The binder covered a patch of strands, loops and a little helix on a LytTR family transcriptional regulator from Flavobacteriaceae, a surface where nonpolar side chains lay among polar and charged ones. All structures and binding outcomes here were computational estimates, and none was measured.

Target sequence: MLENLNVNDQNVSKIAFPTMEGFELIHSNLILYCKAESNYCCVKRIDGITKMATKTLKYVEDILPSTFLRIHKSYVINLNFVVRYHKANKEVELTNGEKLPVSFRKEEEFINVILQNH

Starting minibinder, 64 residues: SEKEERIVRTLTQLLRQYKAEAERRDPEEVLREMEEAVELIRRGYGLSKEVIRRLIEEALREVQ

Predicted starting complex, target first:
């Protein structure tokens, strides 16, 4: 039995987000997206609850698995919850009905990733 | 309702992710994690157990 037991596999399952009191462990499957808020980052969960991480969106982006993609200076999304892309508005719609902006620079990469993963 | 439709879409993608994980992980462990995630959704949206069961059944039909 071959297990790919590397640090990334462990980090993919549960993500340790720094908080004021220490760390909060959240399964990556429970995260819809992360949003930059000043020097902090909000983590939106599939249950509608938002948690605050005391690190920048860049930091959070670097610890998230490859199922997440930075689509905008303010947003990193979980690709598994994308419903559709609204090209006229340059907005991605997630399963919870939220529409998030995709920056001009990120649009081509985002579209290519979405088309390849289906 | 539109709110329920959105919850079903989230459940559908969640179930797809866990179904794929069950192919490479211990199925009993994956099942427990899936059940915990569903309970998280139930509590977060304030749903009764009857309502979440109906939405899960709908999501299971979509996974196929």
């Amino acid at each position: 039995m071959l297990e790919n037991l590397n640090v990334n596999d462990q980090n993919v399952s549960k993500i340790a987000f720094p908080t004021m009191e220490g760390f909060e462990l959240i399964h990556s499957n429970l995260i819809l997206y992360c949003k930059a808020e000043s020097n902090y980052c909000c983590v939106k969960r599939i249950d509608g609850i938002t948690k605050m991480a005391t690190k920048t969106l860049k930091y959070v982006e670097d610890i998230l698995p490859s199922t997440f993609l930075r689509i905008h200076k303010s947003y990193v999304i979980n690709l598994n919850f994308v419903v559709r892309y609204h090209k006229a508005n340059k907005e991605v719609e997630l399963t919870n009905g939220e529409k998030l902006p995709v920056s001009f620079r990120k649009e081509e990469e985002f579209i290519n990733v979405i088309l390849q993963n289906h | 309702s539109e709110k329920e439709e959105r919850i079903v879409r989230t459940l559908t993608q969640l179930l797809r992710q866990y179904k794929a994980e069950a192919e490479r992980r211990d199925p009993e462990e994956v099942l427990r994690e899936m059940e915990e995630a569903v309970e998280l959704i139930r509590r977060g949206y304030g749903l009764s157990k009857e309502v979440i069961r109906r939405l899960i059944e709908e999501a299971l039909r979509e996974v196929q």

The binder's first helix ran across target Ile46, Asn80, Phe81 and Thr95, and its second lay against target Leu30 and Arg45 to Asp47. Each variant was made from the parent, meaning the best design up to that point.

The first variant had arginine in place of Leu14 and aspartate in place of Gln17, first-helix residues that had touched target Ile46 and Asn80, respectively. The pair was predicted to destabilize the complex greatly. No reliable pose emerged. A charge beside nonpolar target Ile46 may have been costly, though either substitution could have been responsible.

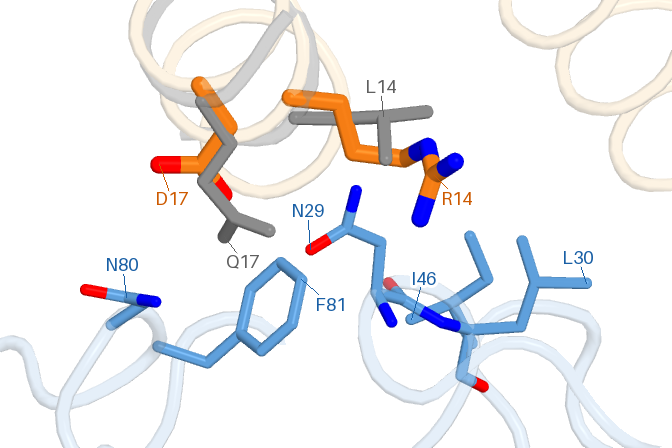
Arginine and aspartate (orange) in place of Leu14 and Gln17 (gray), laid onto the parent's pose near target Ile46 and Asn80 (blue). Each close-up shows one of several predicted models, with close polar atoms joined by dashes; a bond that most other predictions lack is treated as absent in the text.

Lysine in place of Glu21 came with isoleucine in place of Leu40. Glu21 had hydrogen-bonded to target Asn29, and Leu40, on the second helix, had rested against target Leu30, Arg45 and Asp47. The substitutions had essentially no effect on predicted binding and were not kept. Lys21 only grazed the target and Ile40 retained just target Asp47, suggesting that the lost contacts were dispensable here.

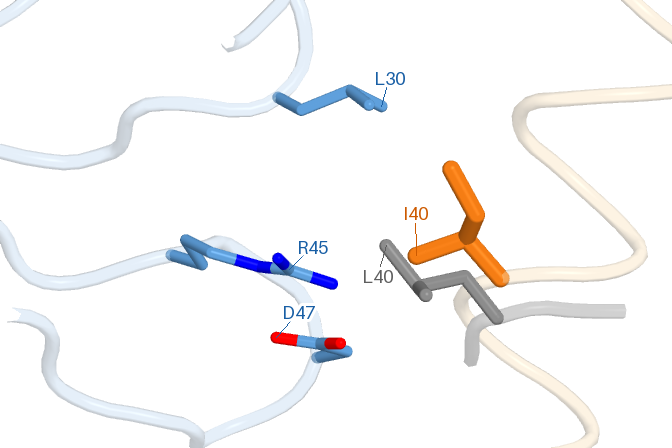
Isoleucine in place of Leu40, with target Leu30, Arg45 and Asp47.

Serine went in place of Glu33, a second-helix residue that had brushed target His27, and aspartate in place of Leu40, beside target Leu30, Arg45 and Asp47. This variant's predicted affinity decreased sharply. It could not be placed with confidence. Repulsion between Asp40 and target Asp47 was a plausible cause, but was not isolated.

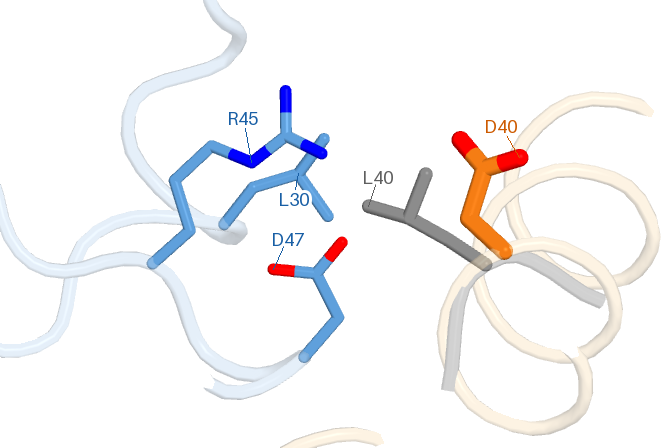
Aspartate in place of Leu40, laid onto the parent's pose near target Leu30, Arg45 and Asp47.

Tryptophan in place of Arg9 was paired with arginine in place of Gln17, the neighbor of target Asn80. Arg9 had formed a salt bridge with target Glu93 and touched target Val83 and Thr95, close to the like charge of target Arg84. The computed outcome was a less stable complex. The pose was uncertain, and either the missing salt bridge or the long cation at position 17 could have mattered.

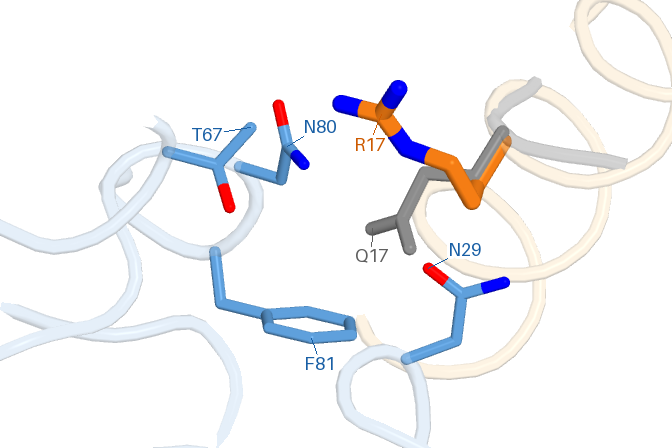
Arginine in place of Gln17, laid onto the parent's pose near target Asn29, Asn80 and Phe81.

Next came valine in place of Glu21, the hydrogen-bond partner of target Asn29, and leucine in place of Glu33, at the edge of target His27. Modelled binding was about the same, and the parent stayed. Leu33 lay against target Val12 and His27, while binder Arg25 bonded to the backbone of that valine and binder Tyr18 touched it. Such gains may have offset the lost hydrogen bond.

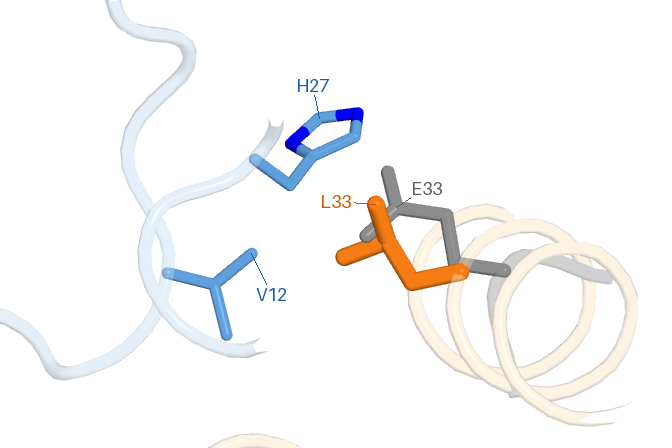
Leucine in place of Glu33, with target Val12 and His27.

Glutamate went in place of Gln13, which had rested on target Phe81, and phenylalanine in place of Ala37, which had grazed target Leu30 from the second helix. The variant's expected affinity fell steeply. No dependable pose was found. A ring might not have fitted at position 37, or a carboxylate might have been poorly solvated against target Phe81.

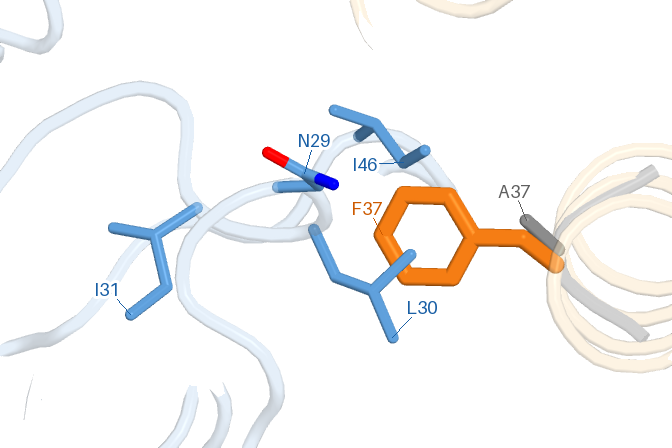
Phenylalanine in place of Ala37, laid onto the parent's pose near target Asn29, Leu30 and Ile46.

Methionine in place of Leu14 altered a single contact residue, facing target Ile46. It was predicted to destabilize the complex. The binder's placement became uncertain. Since both side chains are nonpolar, the site probably favored the branched shape of leucine over a more flexible chain.

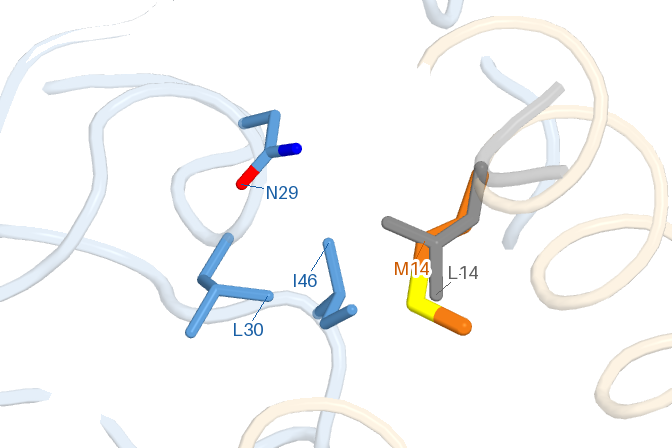
Methionine in place of Leu14, with target Asn29, Leu30 and Ile46.

Arginine in place of Gln13 and leucine in place of Ile41 changed residues lying on target Phe81 and Ile46, respectively. Together they improved predicted binding, and this variant became the parent. Both contacts survived, and Arg13 added hydrogen bonds to the backbone of target Asn80 and Val82. Arginine can donate to several exposed carbonyls at once, a likely source of the gain, although Leu41 may have contributed.

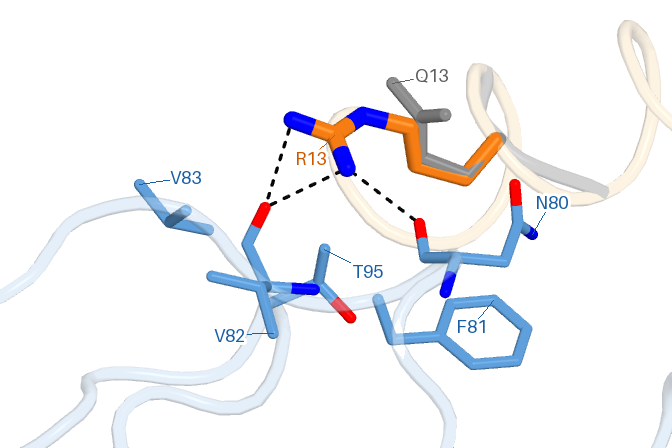
Arginine in place of Gln13, with the earlier binder laid onto the new pose near target Asn80, Phe81 and Val82.

Alanine was put in place of Leu40, which in this parent touched target Asp47. The variant's computed affinity decreased. Ala40 still reached that aspartate, but the distant salt bridge from binder Arg9 to target Glu93 disappeared. The shorter side chain may have subtly changed how the binder sat.

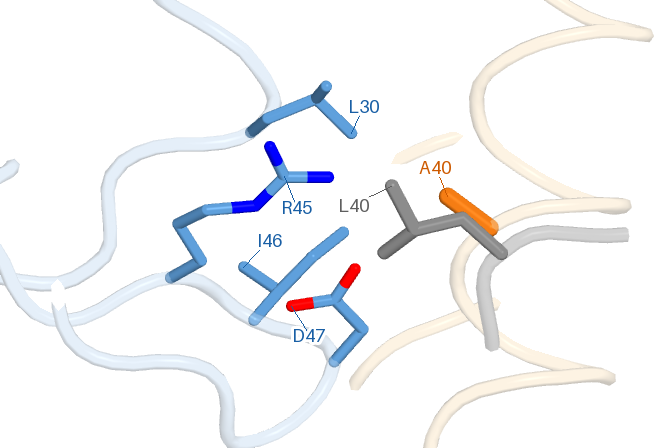
Alanine in place of Leu40, with target Leu30, Arg45 and Asp47.

Arginine in place of Gln17 was then tried alone, where glutamine had touched and hydrogen-bonded to target Asn80. The modelled complex was strongly destabilized. No convincing pose remained. The side chain accepted one turn away at position 13 seemed too bulky or too charged for this site.

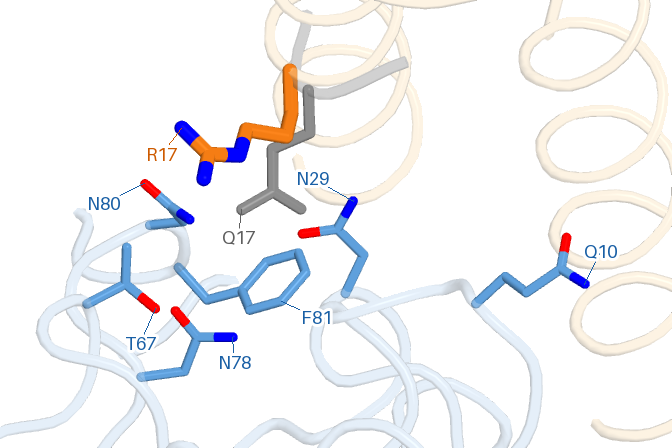
Arginine in place of Gln17, with target Asn29, Asn80 and Phe81.

Isoleucine went in place of Met34, which had no consistent target contact, and proline in place of Ala37, just within reach of target Leu30. The pair greatly weakened predicted binding. Pro37 pressed on that leucine, but the pose shifted, and contacts from binder Leu14, Glu21 and Glu33 to target Ile46, Asn29 and His27 were lost. Proline lacks a backbone amide hydrogen and may have distorted the helix, though Ile34 could also have disturbed the fold.

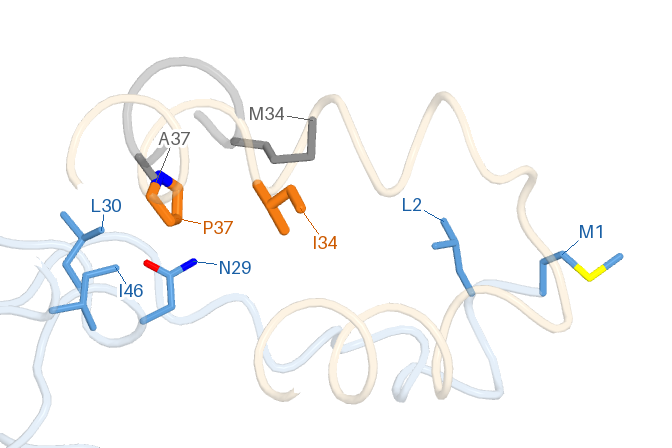
Proline in place of Ala37 and isoleucine in place of Met34, with target Asn29, Leu30 and Ile46.

Glutamate in place of Gly44 added a side chain where the second helix skimmed target Asp47. This variant's predicted affinity dropped markedly. The binder adopted a different pose, with Glu44 forming a salt bridge to target Arg45 but lying near target Glu24 and Asp47. Repulsion or crowding probably outweighed the new ion pair.

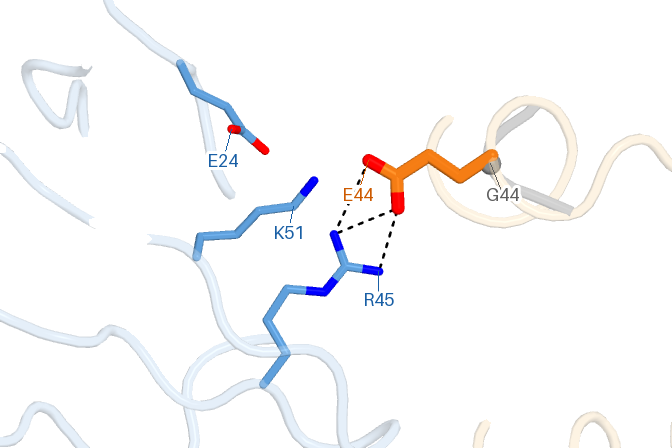
Glutamate in place of Gly44, with the earlier binder laid onto the new pose near target Glu24, Arg45 and Lys51.

Histidine went in place of Ala20, a first-helix residue without a steady partner on the target. It was predicted to stabilize the complex and was carried forward. His20 made no persistent contact either, so the contacts did not explain the gain.

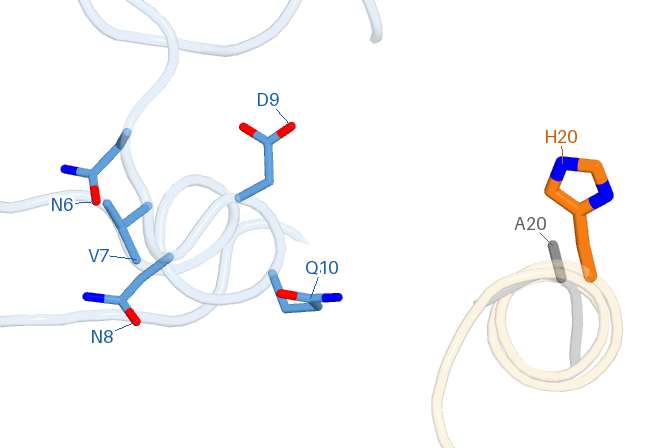
Histidine in place of Ala20, with target Asn6 through Gln10.

Methionine in place of Gln17 accompanied phenylalanine in place of Tyr18. In this parent Gln17 only grazed target Asn29 and Asn80, and Tyr18 leaned on target Asn29. The substitutions improved computed binding and gave the next parent. Met17 settled against target Asn29, Asn80 and Phe81, while Phe18 touched target His27 and Asn29. Fuller packing by uncharged side chains likely outweighed the hydrogen bonds lost by binder Arg9 and the Arg13 backbone, but the two substitutions were not separated.

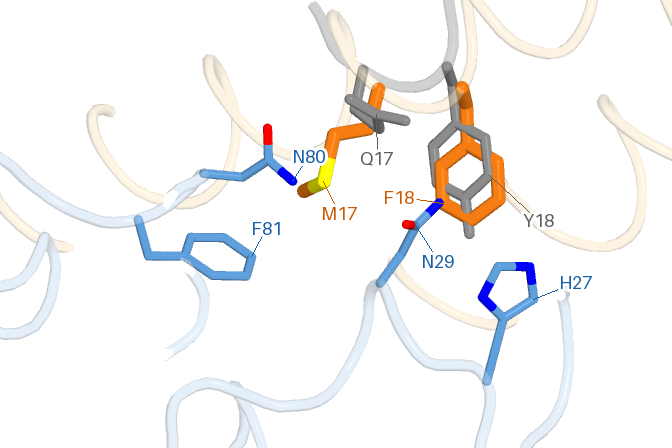
Methionine in place of Gln17 and phenylalanine in place of Tyr18, with target His27, Asn29, Asn80 and Phe81.

Leucine in place of Glu33 was combined with alanine in place of Leu40. Glu33 now hydrogen-bonded to target His27, and Leu40 touched target Arg45 and Asp47. The variant's predicted affinity increased, and both substitutions were kept. Leu33 lay on target His27, which gained a hydrogen bond from binder Glu36, and Ala40 touched target Asp47. Binder Glu21 reached target Val12, and binder Arg25 bonded to its backbone, as in the earlier Leu33 variant. Ala40 alone had been unfavorable and Leu33 with Val21 neutral, so the benefit apparently depended on the pairing or on the changed parent.

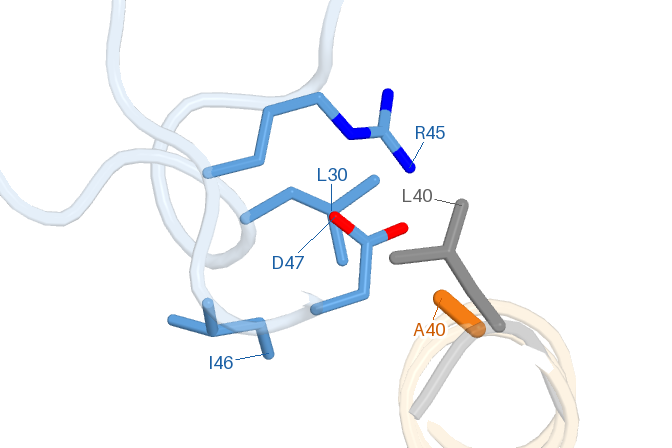
Alanine in place of Leu40, with target Arg45, Ile46 and Asp47.

Histidine was put in place of Leu41, which had rested against target Ile46. The computed outcome was a much less stable complex. No trustworthy pose was obtained. A polar ring was presumably a poor partner for a surface that had accepted both isoleucine and leucine.

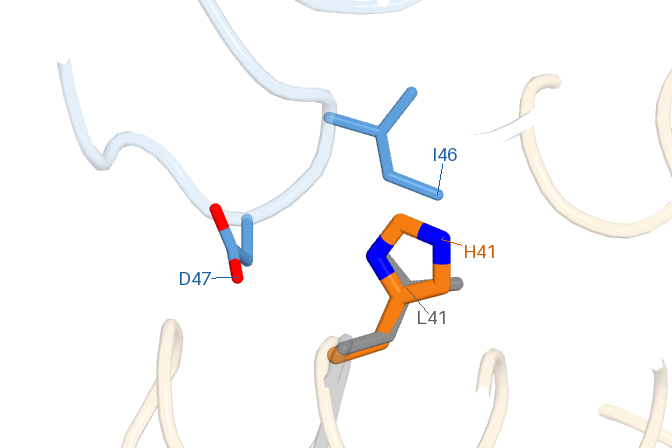
Histidine in place of Leu41, laid onto the parent's pose near target Ile46 and Asp47.

Glutamine went in place of Arg13, which had bonded to the backbone of target Asn80 and Val82, and leucine in place of Ala37, which had brushed target Asn29 and Leu30. The pair severely weakened modelled binding. Gln13 kept only its contact with target Phe81. Leu37 met target His27, Asn29 and Leu30, while binder Leu14 and Phe18 lost touch with that asparagine. Both the missing hydrogen bonds and wedging at position 37 were plausible causes.

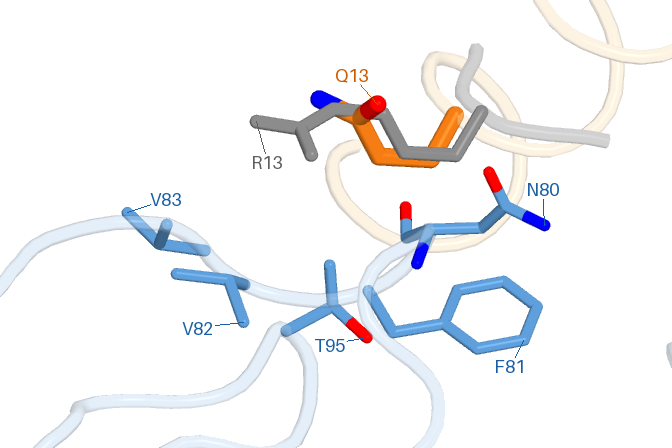
Glutamine in place of Arg13, with target Asn80, Phe81 and Val82.

Aspartate in place of Ala37 was a lone substitution at the same light contact with target Asn29 and Leu30. The variant's expected affinity decreased greatly. Asp37 hydrogen-bonded to target His27, and other contacts appeared, but binder Leu14, Phe18 and Arg25 parted from target Phe81, Asn29 and Val12, respectively. The new bonds probably could not repay the cost of fitting a larger, charged group against target Leu30.

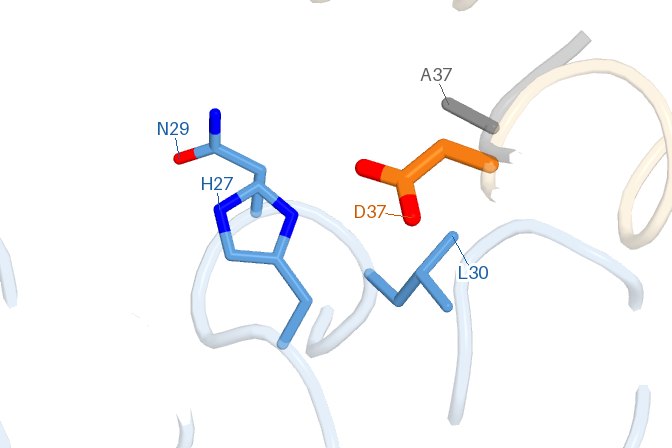
Aspartate in place of Ala37, with target His27, Asn29 and Leu30.

Asparagine in place of Phe18 and serine in place of Leu33 changed the residues covering target Asn29 and His27. They were predicted to destabilize the complex substantially. Asn18 scarcely reached target Asn29, and although Ser33 still touched target His27, binder Glu36 lost its hydrogen bond there and binder Glu21 left target Val12. The smaller, polar pair likely gave this edge too little support.

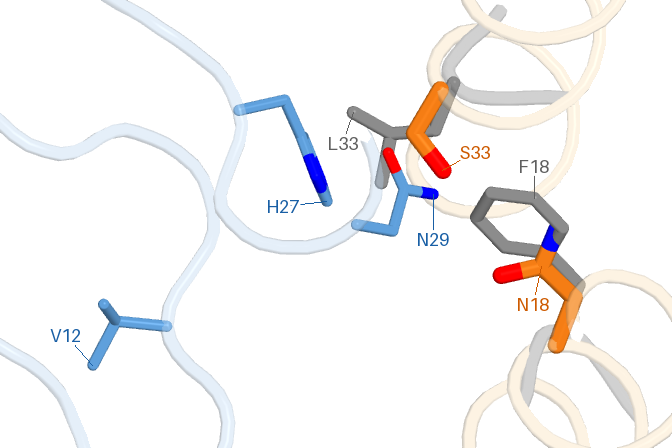
Serine in place of Leu33 and asparagine in place of Phe18, with target Val12, His27 and Asn29.

The best design overall carried Arg13, Met17, Phe18, His20, Leu33, Ala40 and Leu41. Its interface was modelled with confidence, and it was predicted to bind far better than the start.

Final sequence: SEKEERIVRTLTRLLRMFKHEAERRDPEEVLRLMEEAVEALRRGYGLSKEVIRRLIEEALREVQ

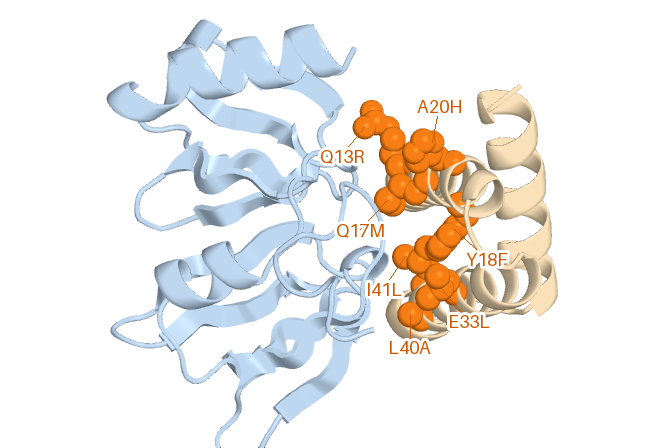
The final complex, with the target pale blue, the binder pale orange and the side chains that differ from the start as orange spheres.

The predictions favored a largely nonpolar center, with binder Thr10, Leu14 and Leu41 around target Ile46, and binder Met17 and Phe18 extending the cover from target Phe81 to Asn29. Beside it they favored arginine at position 13, bonding to the backbone of target Asn80 and Val82, and retained the salt bridge from binder Arg9 to target Glu93. At the other edge, binder Leu33 and Glu36 met target His27, and binder Arg25 held the backbone of target Val12. His20 helped for no evident reason, and Ala40 was favored only alongside Leu33. Position 37 appeared best left as alanine, since every variant that replaced it fared far worse. The predictions also argued against replacing Leu14, against charge at position 17, against polar residues at 41 or at 18 and 33 together, and against acidic side chains at 40 or 44, near target Asp47.